# Tuning a minibinder against a HicB family antitoxin

The starting design was an 82-residue helical minibinder that laid its third and fourth helices across its target, a type II toxin-antitoxin system HicB family antitoxin from a Tissierellia bacterium. Every structure and binding effect described here was computed, not measured.

Target sequence: MKNRYIYPAIIKIVDEIYDVSFPDLNNCFTFGENLEDALDSANDVLSLCLYDMEKDDKNIPDASMLQDLNLDEDESVAWINVWMVPVRDKMENRSIKKTVTIPKWINDIGVENNLNFSQILQAAIKEKFDINTRN

Starting design: DDDDDDDSEEAQLYFRLVSELVLDEDNLGEAFELLLEYGEENGKKAAYRIAKRGWRDFFDQGDVDIAVRANELEGEVKEALQ

Co-folded model of the target and the binder:
């Protein structure tokens, strides 16, 4: 697993939209409204695709060399650099949001006593399914 | 295409609403269906922008599986509107 990846992105302008695709990666594409947006979006989608492949323990293909690319006349290449360390750190420290509705009087009790609603919810789920007896 | 009738104030309002709404996991598919219905011929760039914003926001929030699904839908919207 590498910390830095560089892949060629193929950029093509269609109807004033900058199409971006990565020939070495399946289903890794996006677009931009202009070149700067396209390059920023290419970086983001490459980060997404690489993280998804790492998460699933997939084999990450080697990047093509420039001489191995078959570019049409209306295509350009940009070399997109991604640093995966902050991407992984963000994902490993995330929490999933859940929106719930509770009666005001129950909310007021929790707030007044400085309760951690997230921890209470987690504990209740674990107790309902007897998970804590298995830790 | 001489019948390009979706550039009304209503279509513009629709794109504003969807851009604020698209970021919900529970309505992701429904939002993209609306992009397909109102995006053709009248606002392809706006539809593409809304779809891209969707997967970027999910990714920034750490919801990788949903971000991947939203990015796949971005491609479907682009194909449908070409």
């Amino acid at each position: 697993m590498k910390n830095r990846y560089i892949y060629p992105a193929i950029i093509k302008i269609v109807d004033e939209i900058y199409d971006v695709s990565f020939p070495d990666l399946n289903n890794c594409f996006t677009f931009g409204e202009n070149l700067e947006d396209a390059l920023d979006s290419a970086n983001d989608v490459l980060s997404l695709c690489l993280y998804d492949m790492e998460k699933d323990d997939k084999n990450i293909p080697d990047a093509s060399m420039l001489q191995d690319l078959n570019l049409d006349e209306d295509e350009s290449v940009a070399w997109i650099n991604v640093w995966m360390v902050p991407v992984r750190d963000k994902m490993e420290n995330r929490s999933i949001k859940k929106t719930v509705t509770i009666p005001k009087w129950i909310n007021d009790i929790g707030v007044e006593n400085n309760l951690n609603f997230s921890q209470i919810l987690q504990a209740a789920i674990k107790e309902k399914f007897d998970i804590n007896t298995r830790n | 295409d001489d019948d390009d009738d979706d550039d009304s104030e209503e279509a513009q309002l629709y794109f504003r609403l969807v851009s604020e709404l698209v970021l919900d996991e529970d309505n992701l598919g429904e939002a993209f269906e609306l992009l397909l219905e109102y995006g053709e011929e009248n606002g392809k760039k706006a539809a593409y922008r809304i779809a891209k914003r969707g997967w970027r926001d999910f990714f920034d929030q750490g919801d990788v599986d949903i971000a991947v699904r939203a990015n796949e839908l971005e491609g479907e919207v682009k194909e449908a509107l070409q």

In the middle of the interface, binder residues W55, F59, A67 and V68 surrounded L48 on a target helix. To one side, binder Y48 rested against the target's strand residues I17 and F31, while binder N71 and E74 hydrogen bonded to the target's F29 backbone and T30, respectively. Much of the surrounding target surface was acidic, and its E16, E33, D37, D44 and D19 formed salt bridges with the binder's K45, R49, K52, R56 and K78, in that order.

Each design below added one mutation to the running best, which was initially the starting design.

## The patch around target L48

F59M, in binder helix 3, had a negative predicted effect. The phenylalanine had lain against target S47, L48 and M91, and methionine reached all of them, plus D44. Since no partner was lost, the likely difference was shape: a thin, flexible chain is an imperfect substitute for a broad, rigid ring.

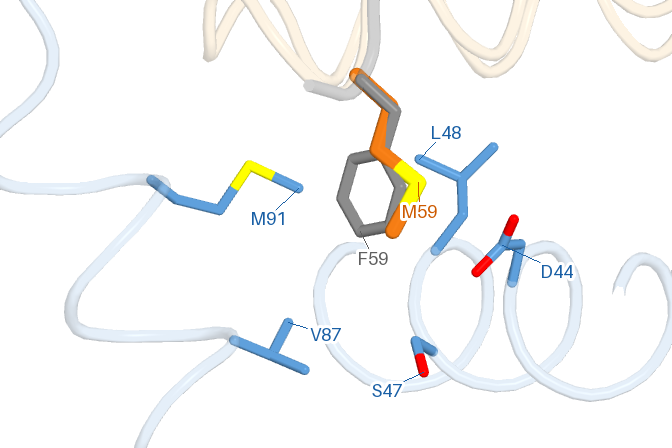
F59M, with the old side chain in gray, the new one in orange, and target D44, S47, L48, V87 and M91 in blue. In every panel, a dashed line is a polar contact in that particular model; the text goes by what most predictions agree on, which may be fewer bonds.

For F59H, the predicted effect was strongly negative. The complex could no longer be modelled reliably, so there were no new contacts to interpret. Histidine is flat and aromatic too, but it is smaller and much more polar, which probably made it a poor cover for target L48 and M91.

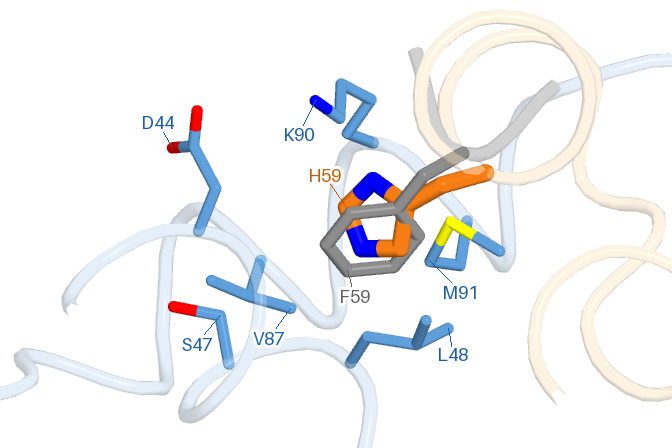
F59H beside target D44, S47, L48, V87, K90 and M91.

F59Y came out neutral in the prediction, and F59 stayed. Tyrosine preserved the packing against target S47, L48 and M91 and extended it to D44 and K90. The six-membered ring seemed to be the useful part, with the added hydroxyl tolerated but bringing no net gain.

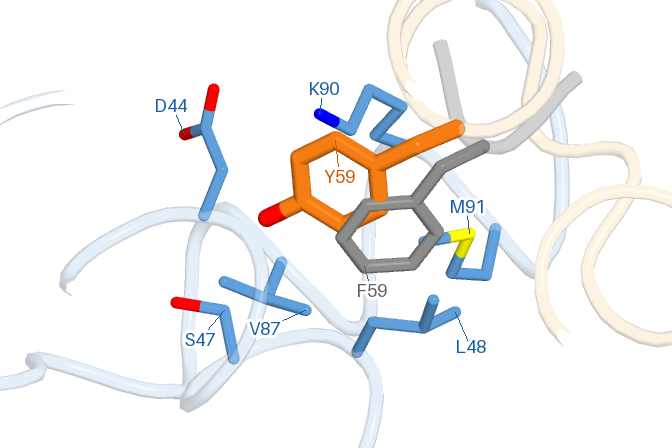
F59Y among target D44, S47, L48, V87, K90 and M91.

On binder helix 4, A67D produced a large negative predicted effect. Alanine had sat directly against target L48, and with aspartate there was no dependable binding pose. Pressing a carboxylate against a leucine strips away its water without offering a polar partner, and the extra bulk may also have hurt.

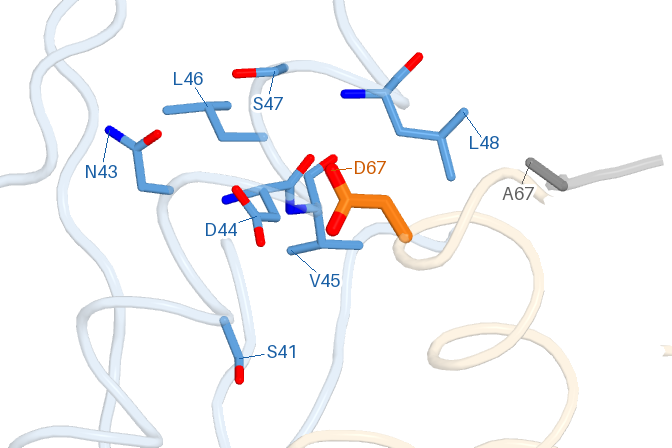
A67D overlaid on the earlier design's pose, with target S41 and N43 through L48.

Back on helix 3, the predicted effect of F59V was strongly negative. Valine still touched target L48 but fell short of S47 and M91. Binder W55 also lost its contact with target L48, and binder V64 came away from target K55. New packing between binder R49 and target E33 apparently could not make up for a poorly filled center.

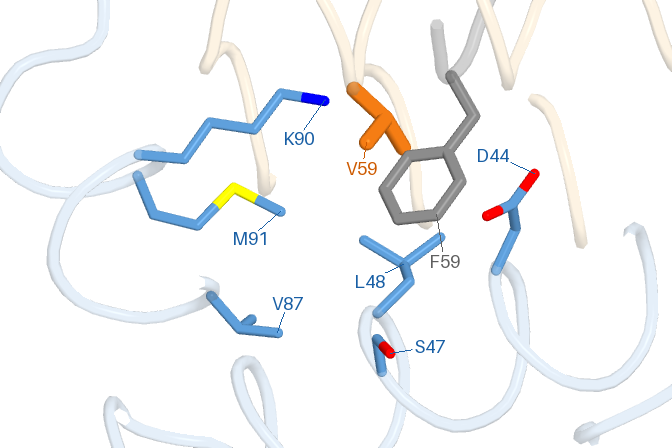
F59V shown with target D44, S47, L48, V87, K90 and M91.

## The target's strands and the binder's outskirts

Q82Y, at the binder's C-terminus, had a negative predicted effect. Glutamine had only grazed target V14 and D19, whereas tyrosine packed against the former and hydrogen bonded to the latter. Elsewhere, however, binder K45 lost target I17 and binder V64 lost target K55. Those losses may have outweighed what the tail gained.

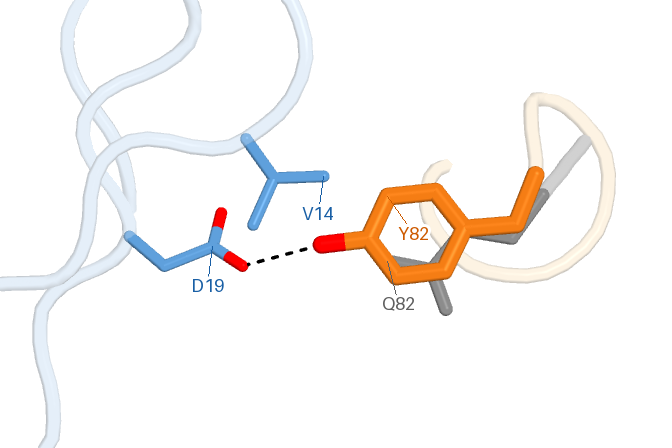
Q82Y next to target V14 and D19.

With E74Q in helix 4, the predicted effect was positive, and this design became the running best. Glutamate had hydrogen bonded to target T30 and leaned on F31. Glutamine kept both interactions, added packing against T30 and formed a hydrogen bond to the target's F29 backbone, while binder N71 lost its own bond to that residue.

Helix 3 adjusted as well: binder Y48, R49 and W55 gained contacts with target D19, F31 and T30, respectively, and binder K45 and Y48 left target I17. An amide can donate a hydrogen bond where a carboxylate cannot, and it also removes a negative charge facing an acidic target. This design alone could not separate those explanations.

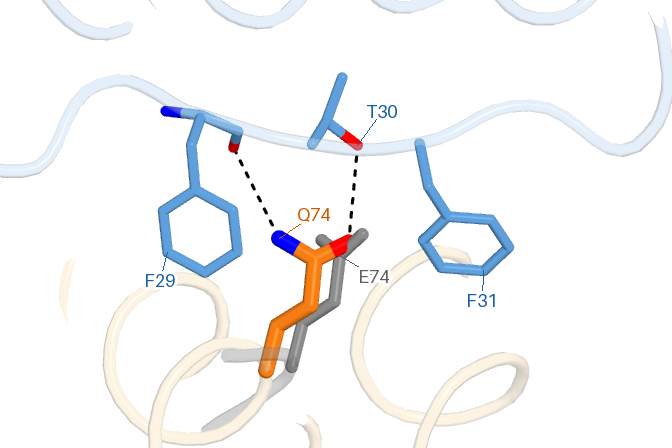
E74Q against target F29, T30 and F31.

E33D, in binder helix 2, made no appreciable predicted difference and was not kept. Neither side chain was in sustained contact with the target, and shortening it left the charge unchanged.

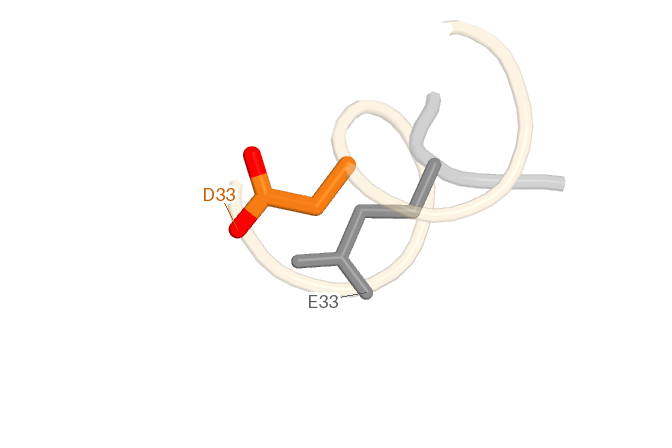
The binder's E33D mutation, with no target residue near enough to be drawn.

## Along helix 4 and the end of helix 3

The predicted effect of V68N was strongly negative. Valine had packed against target L48 and D52. Asparagine still touched L48 and hydrogen bonded to D52, but binder W55 lost target T30 and binder N71 lost a bond to the target's N27 backbone, although binder Y48 regained target I17. Most likely, the new hydrogen bond did not repay the cost of putting a polar group in a hydrophobic patch.

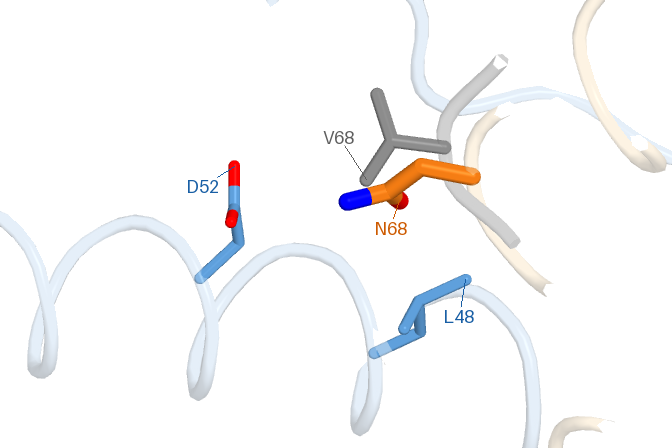
V68N beside target L48 and D52.

Q74G had a neutral predicted effect, so Q74 remained. Glycine gave up the hydrogen bonds to target F29 and T30 and only brushed F31. The helix 3 contacts gained with E74Q disappeared, while binder K45 and Y48 returned to target I17 and K45 paired with target E16. Because glycine did about as well as glutamine, the earlier gain probably owed more to removing the glutamate than to the amide's hydrogen bonds.

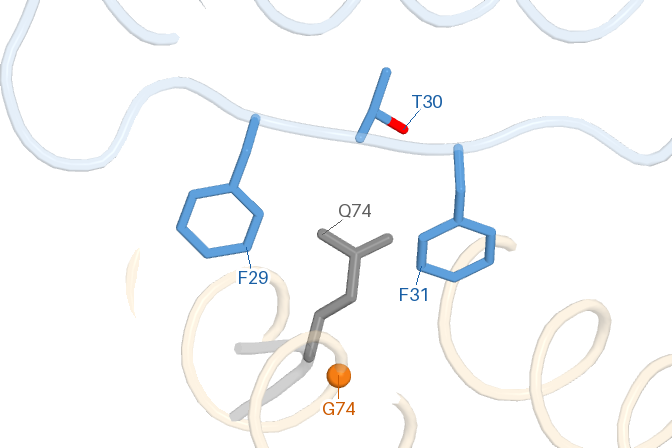
Q74G with target F29, T30 and F31.

D60A, at the end of helix 3, was also predicted to be neutral and was not carried forward. The aspartate had formed a salt bridge with target K90, which alanine hardly reached. Ion pairs at the edge of an interface often contribute little because water competes for both partners, and that may have applied here.

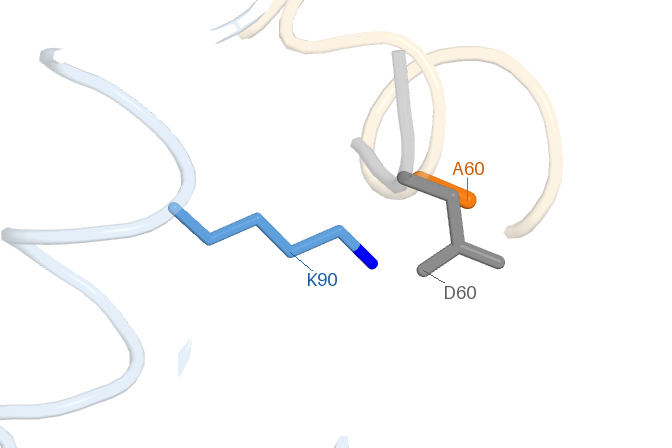
D60A near target K90.

A67V gave a strongly negative predicted effect. In place of alanine's contact with target L48, there was no trustworthy arrangement of the two proteins. Valine is nonpolar, so charge could not explain both this result and A67D. Size was the simpler inference: the helices seemed to approach so closely here that little more than a methyl group fitted.

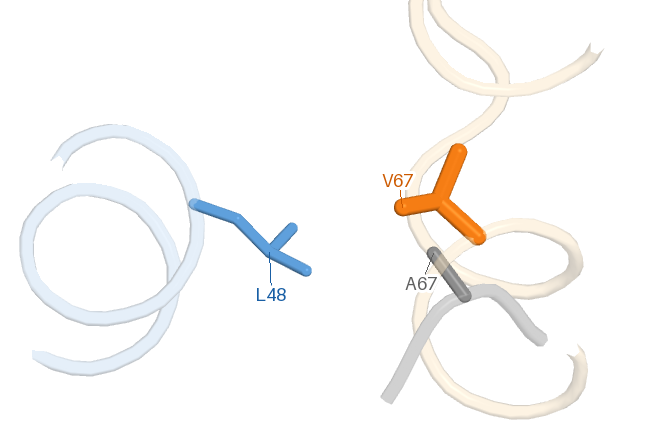
A67V facing target L48.

A turn farther along helix 4, A70I had a positive predicted effect and joined E74Q in the running best. Neither alanine nor isoleucine made a lasting contact with the target. Elsewhere, binder K44 gained a salt bridge to target D15, binder K45 and Y48 settled against target I17, and the helix 3 contacts that had come with E74Q were lost. The larger side chain may have altered packing within the binder, but the contacts did not establish a cause.

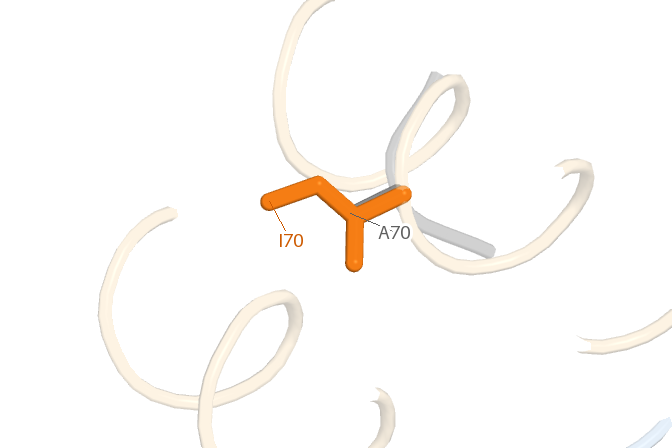
A70I on the binder, with no target residue close enough to show.

## Charged and nonpolar contacts along the target helix

The charge reversal D65K, in helix 4, had essentially no predicted effect, and D65 was retained. Aspartate had paired with target K55 while sitting near the like-charged target D52. Lysine instead formed salt bridges with target D52 and D56, and binder V64 lost its packing against target K55. With both charges on offer in this part of the target, the mutation seemed to trade one workable arrangement for another.

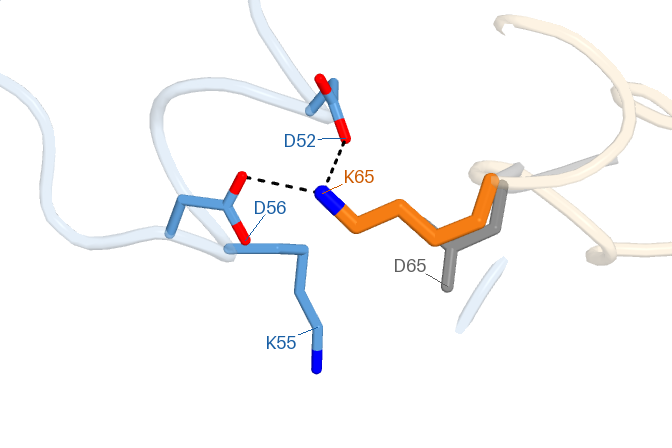
D65K among target D52, K55 and D56.

For K52I in helix 3, the predicted effect was large and negative. Lysine had tied the target's strand and helix together, packing against F31, hydrogen bonding to its backbone and to S41, and forming a salt bridge with D37. Isoleucine offered only packing against target T30 and F31.

Binder K44, Y48 and R56 also lost interactions with target D15, I17 and S41, respectively, and new contacts from binder N71 and Q74 did not compensate. The site appeared to need both parts of lysine, a long aliphatic stem and a charged tip that donates hydrogen bonds.

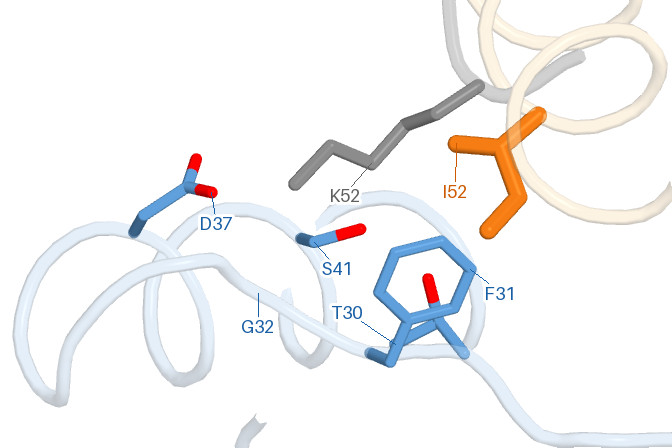
K52I with target T30, F31, G32, D37 and S41.

V68M brought a positive predicted effect and was added to the running best. Methionine kept valine's contacts with target L48 and D52 and also reached C49. Set beside V68N, this suggested that the position favored nonpolar packing, and that a longer, flexible chain could fill space valine had left empty.

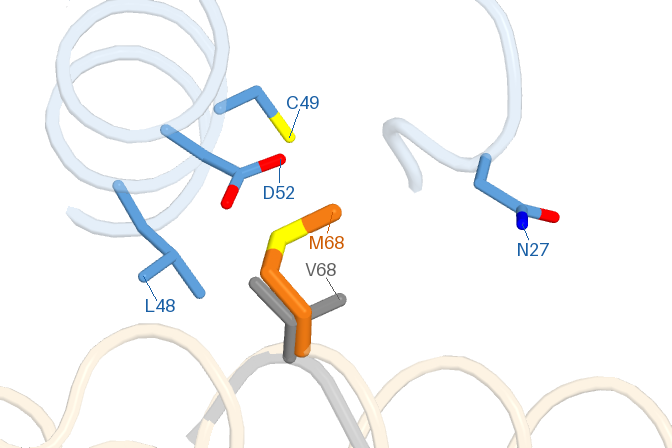
V68M beside target N27, L48, C49 and D52.

## Across the target's strands and helix

The predicted effect of K78R, near the end of helix 4, was negative. Arginine kept lysine's salt bridge to target D19 and added packing against it, while binder D60 lost its packing against target K90. Given that D60A had been neutral, these contacts did not readily explain the decline.

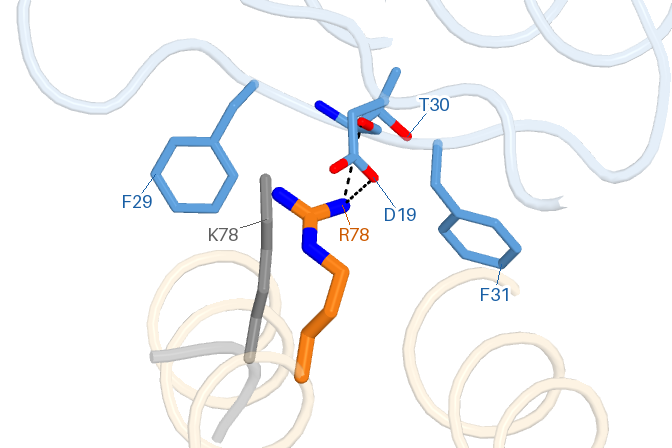
K78R shown with target D19, F29, T30 and F31.

F59E had a strongly negative predicted effect. Glutamate still touched target L48 and M91 and even hydrogen bonded to the L48 backbone, but it lost S47 and brought its charge close to target D44. Binder V64 picked up contacts with target L48 and M91, and binder D60 stopped packing against target K90. Charge repulsion probably compounded the loss of the large ring, which only tyrosine had preserved.

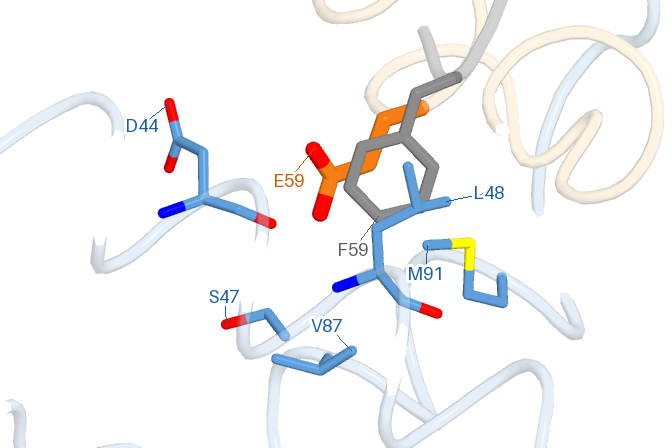
F59E next to target D44, S47, L48, V87 and M91.

Y48L, in helix 3, was neutral in the prediction, leaving the running best unchanged. Tyrosine had spanned target I17 and F31, whereas leucine touched only F31. The salt bridge from binder K44 to target D15 was lost, and binder K78 gained packing against target D19. A medium-sized hydrophobic side chain seemed sufficient here.

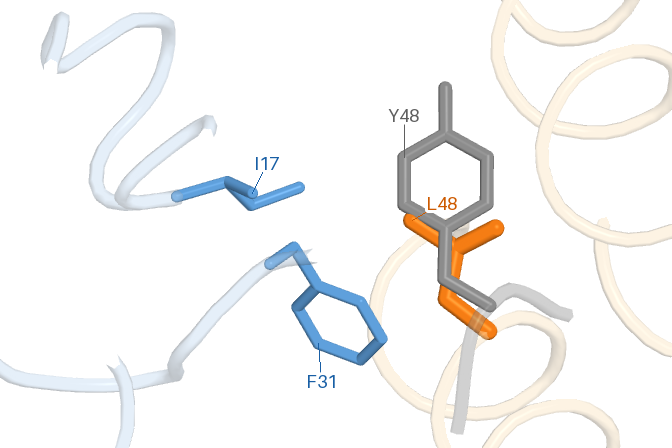
Y48L against target I17 and F31.

## The interface as a whole

The overall best design carried V68M, A70I and E74Q, all in helix 4. Its predicted binding was far better than that of the starting design, and its interface was modelled with confidence.

Final design: DDDDDDDSEEAQLYFRLVSELVLDEDNLGEAFELLLEYGEENGKKAAYRIAKRGWRDFFDQGDVDIAMRINELQGEVKEALQ

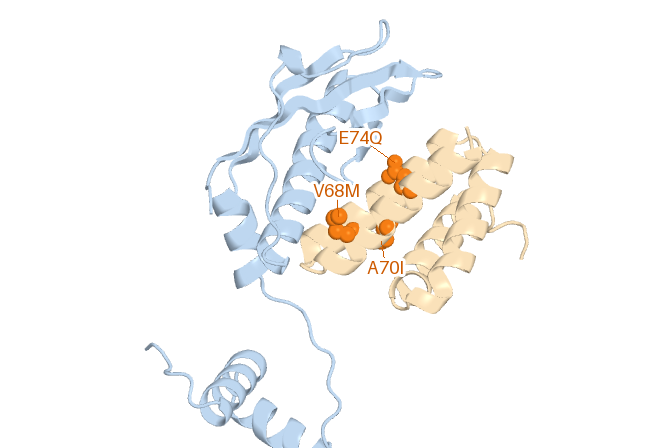
The whole final complex, with the target in pale blue, the binder in pale orange and the side chains that differ from the start as orange spheres.

The predictions favored a closely fitted nonpolar cluster around target L48. On the binder, that meant phenylalanine or tyrosine at 59, a small alanine at 67 and a hydrophobic residue at 68, where methionine was the best tried. Binder W55 belonged to the same cluster but was never mutated. Beside it, the predictions favored keeping binder K52 as a polar anchor to target F31, D37 and S41, and lysine over arginine at binder position 78.

They also favored an uncharged residue over glutamate at binder position 74 and, for unclear reasons, isoleucine over alanine at 70. Binder positions 48, 60 and 65 each tolerated the one substitution tried. The changes to avoid in the binder were small, strongly polar or charged residues at 59, extra bulk at 67, a polar residue at 68, a purely hydrophobic replacement for K52, and tyrosine at the C-terminus.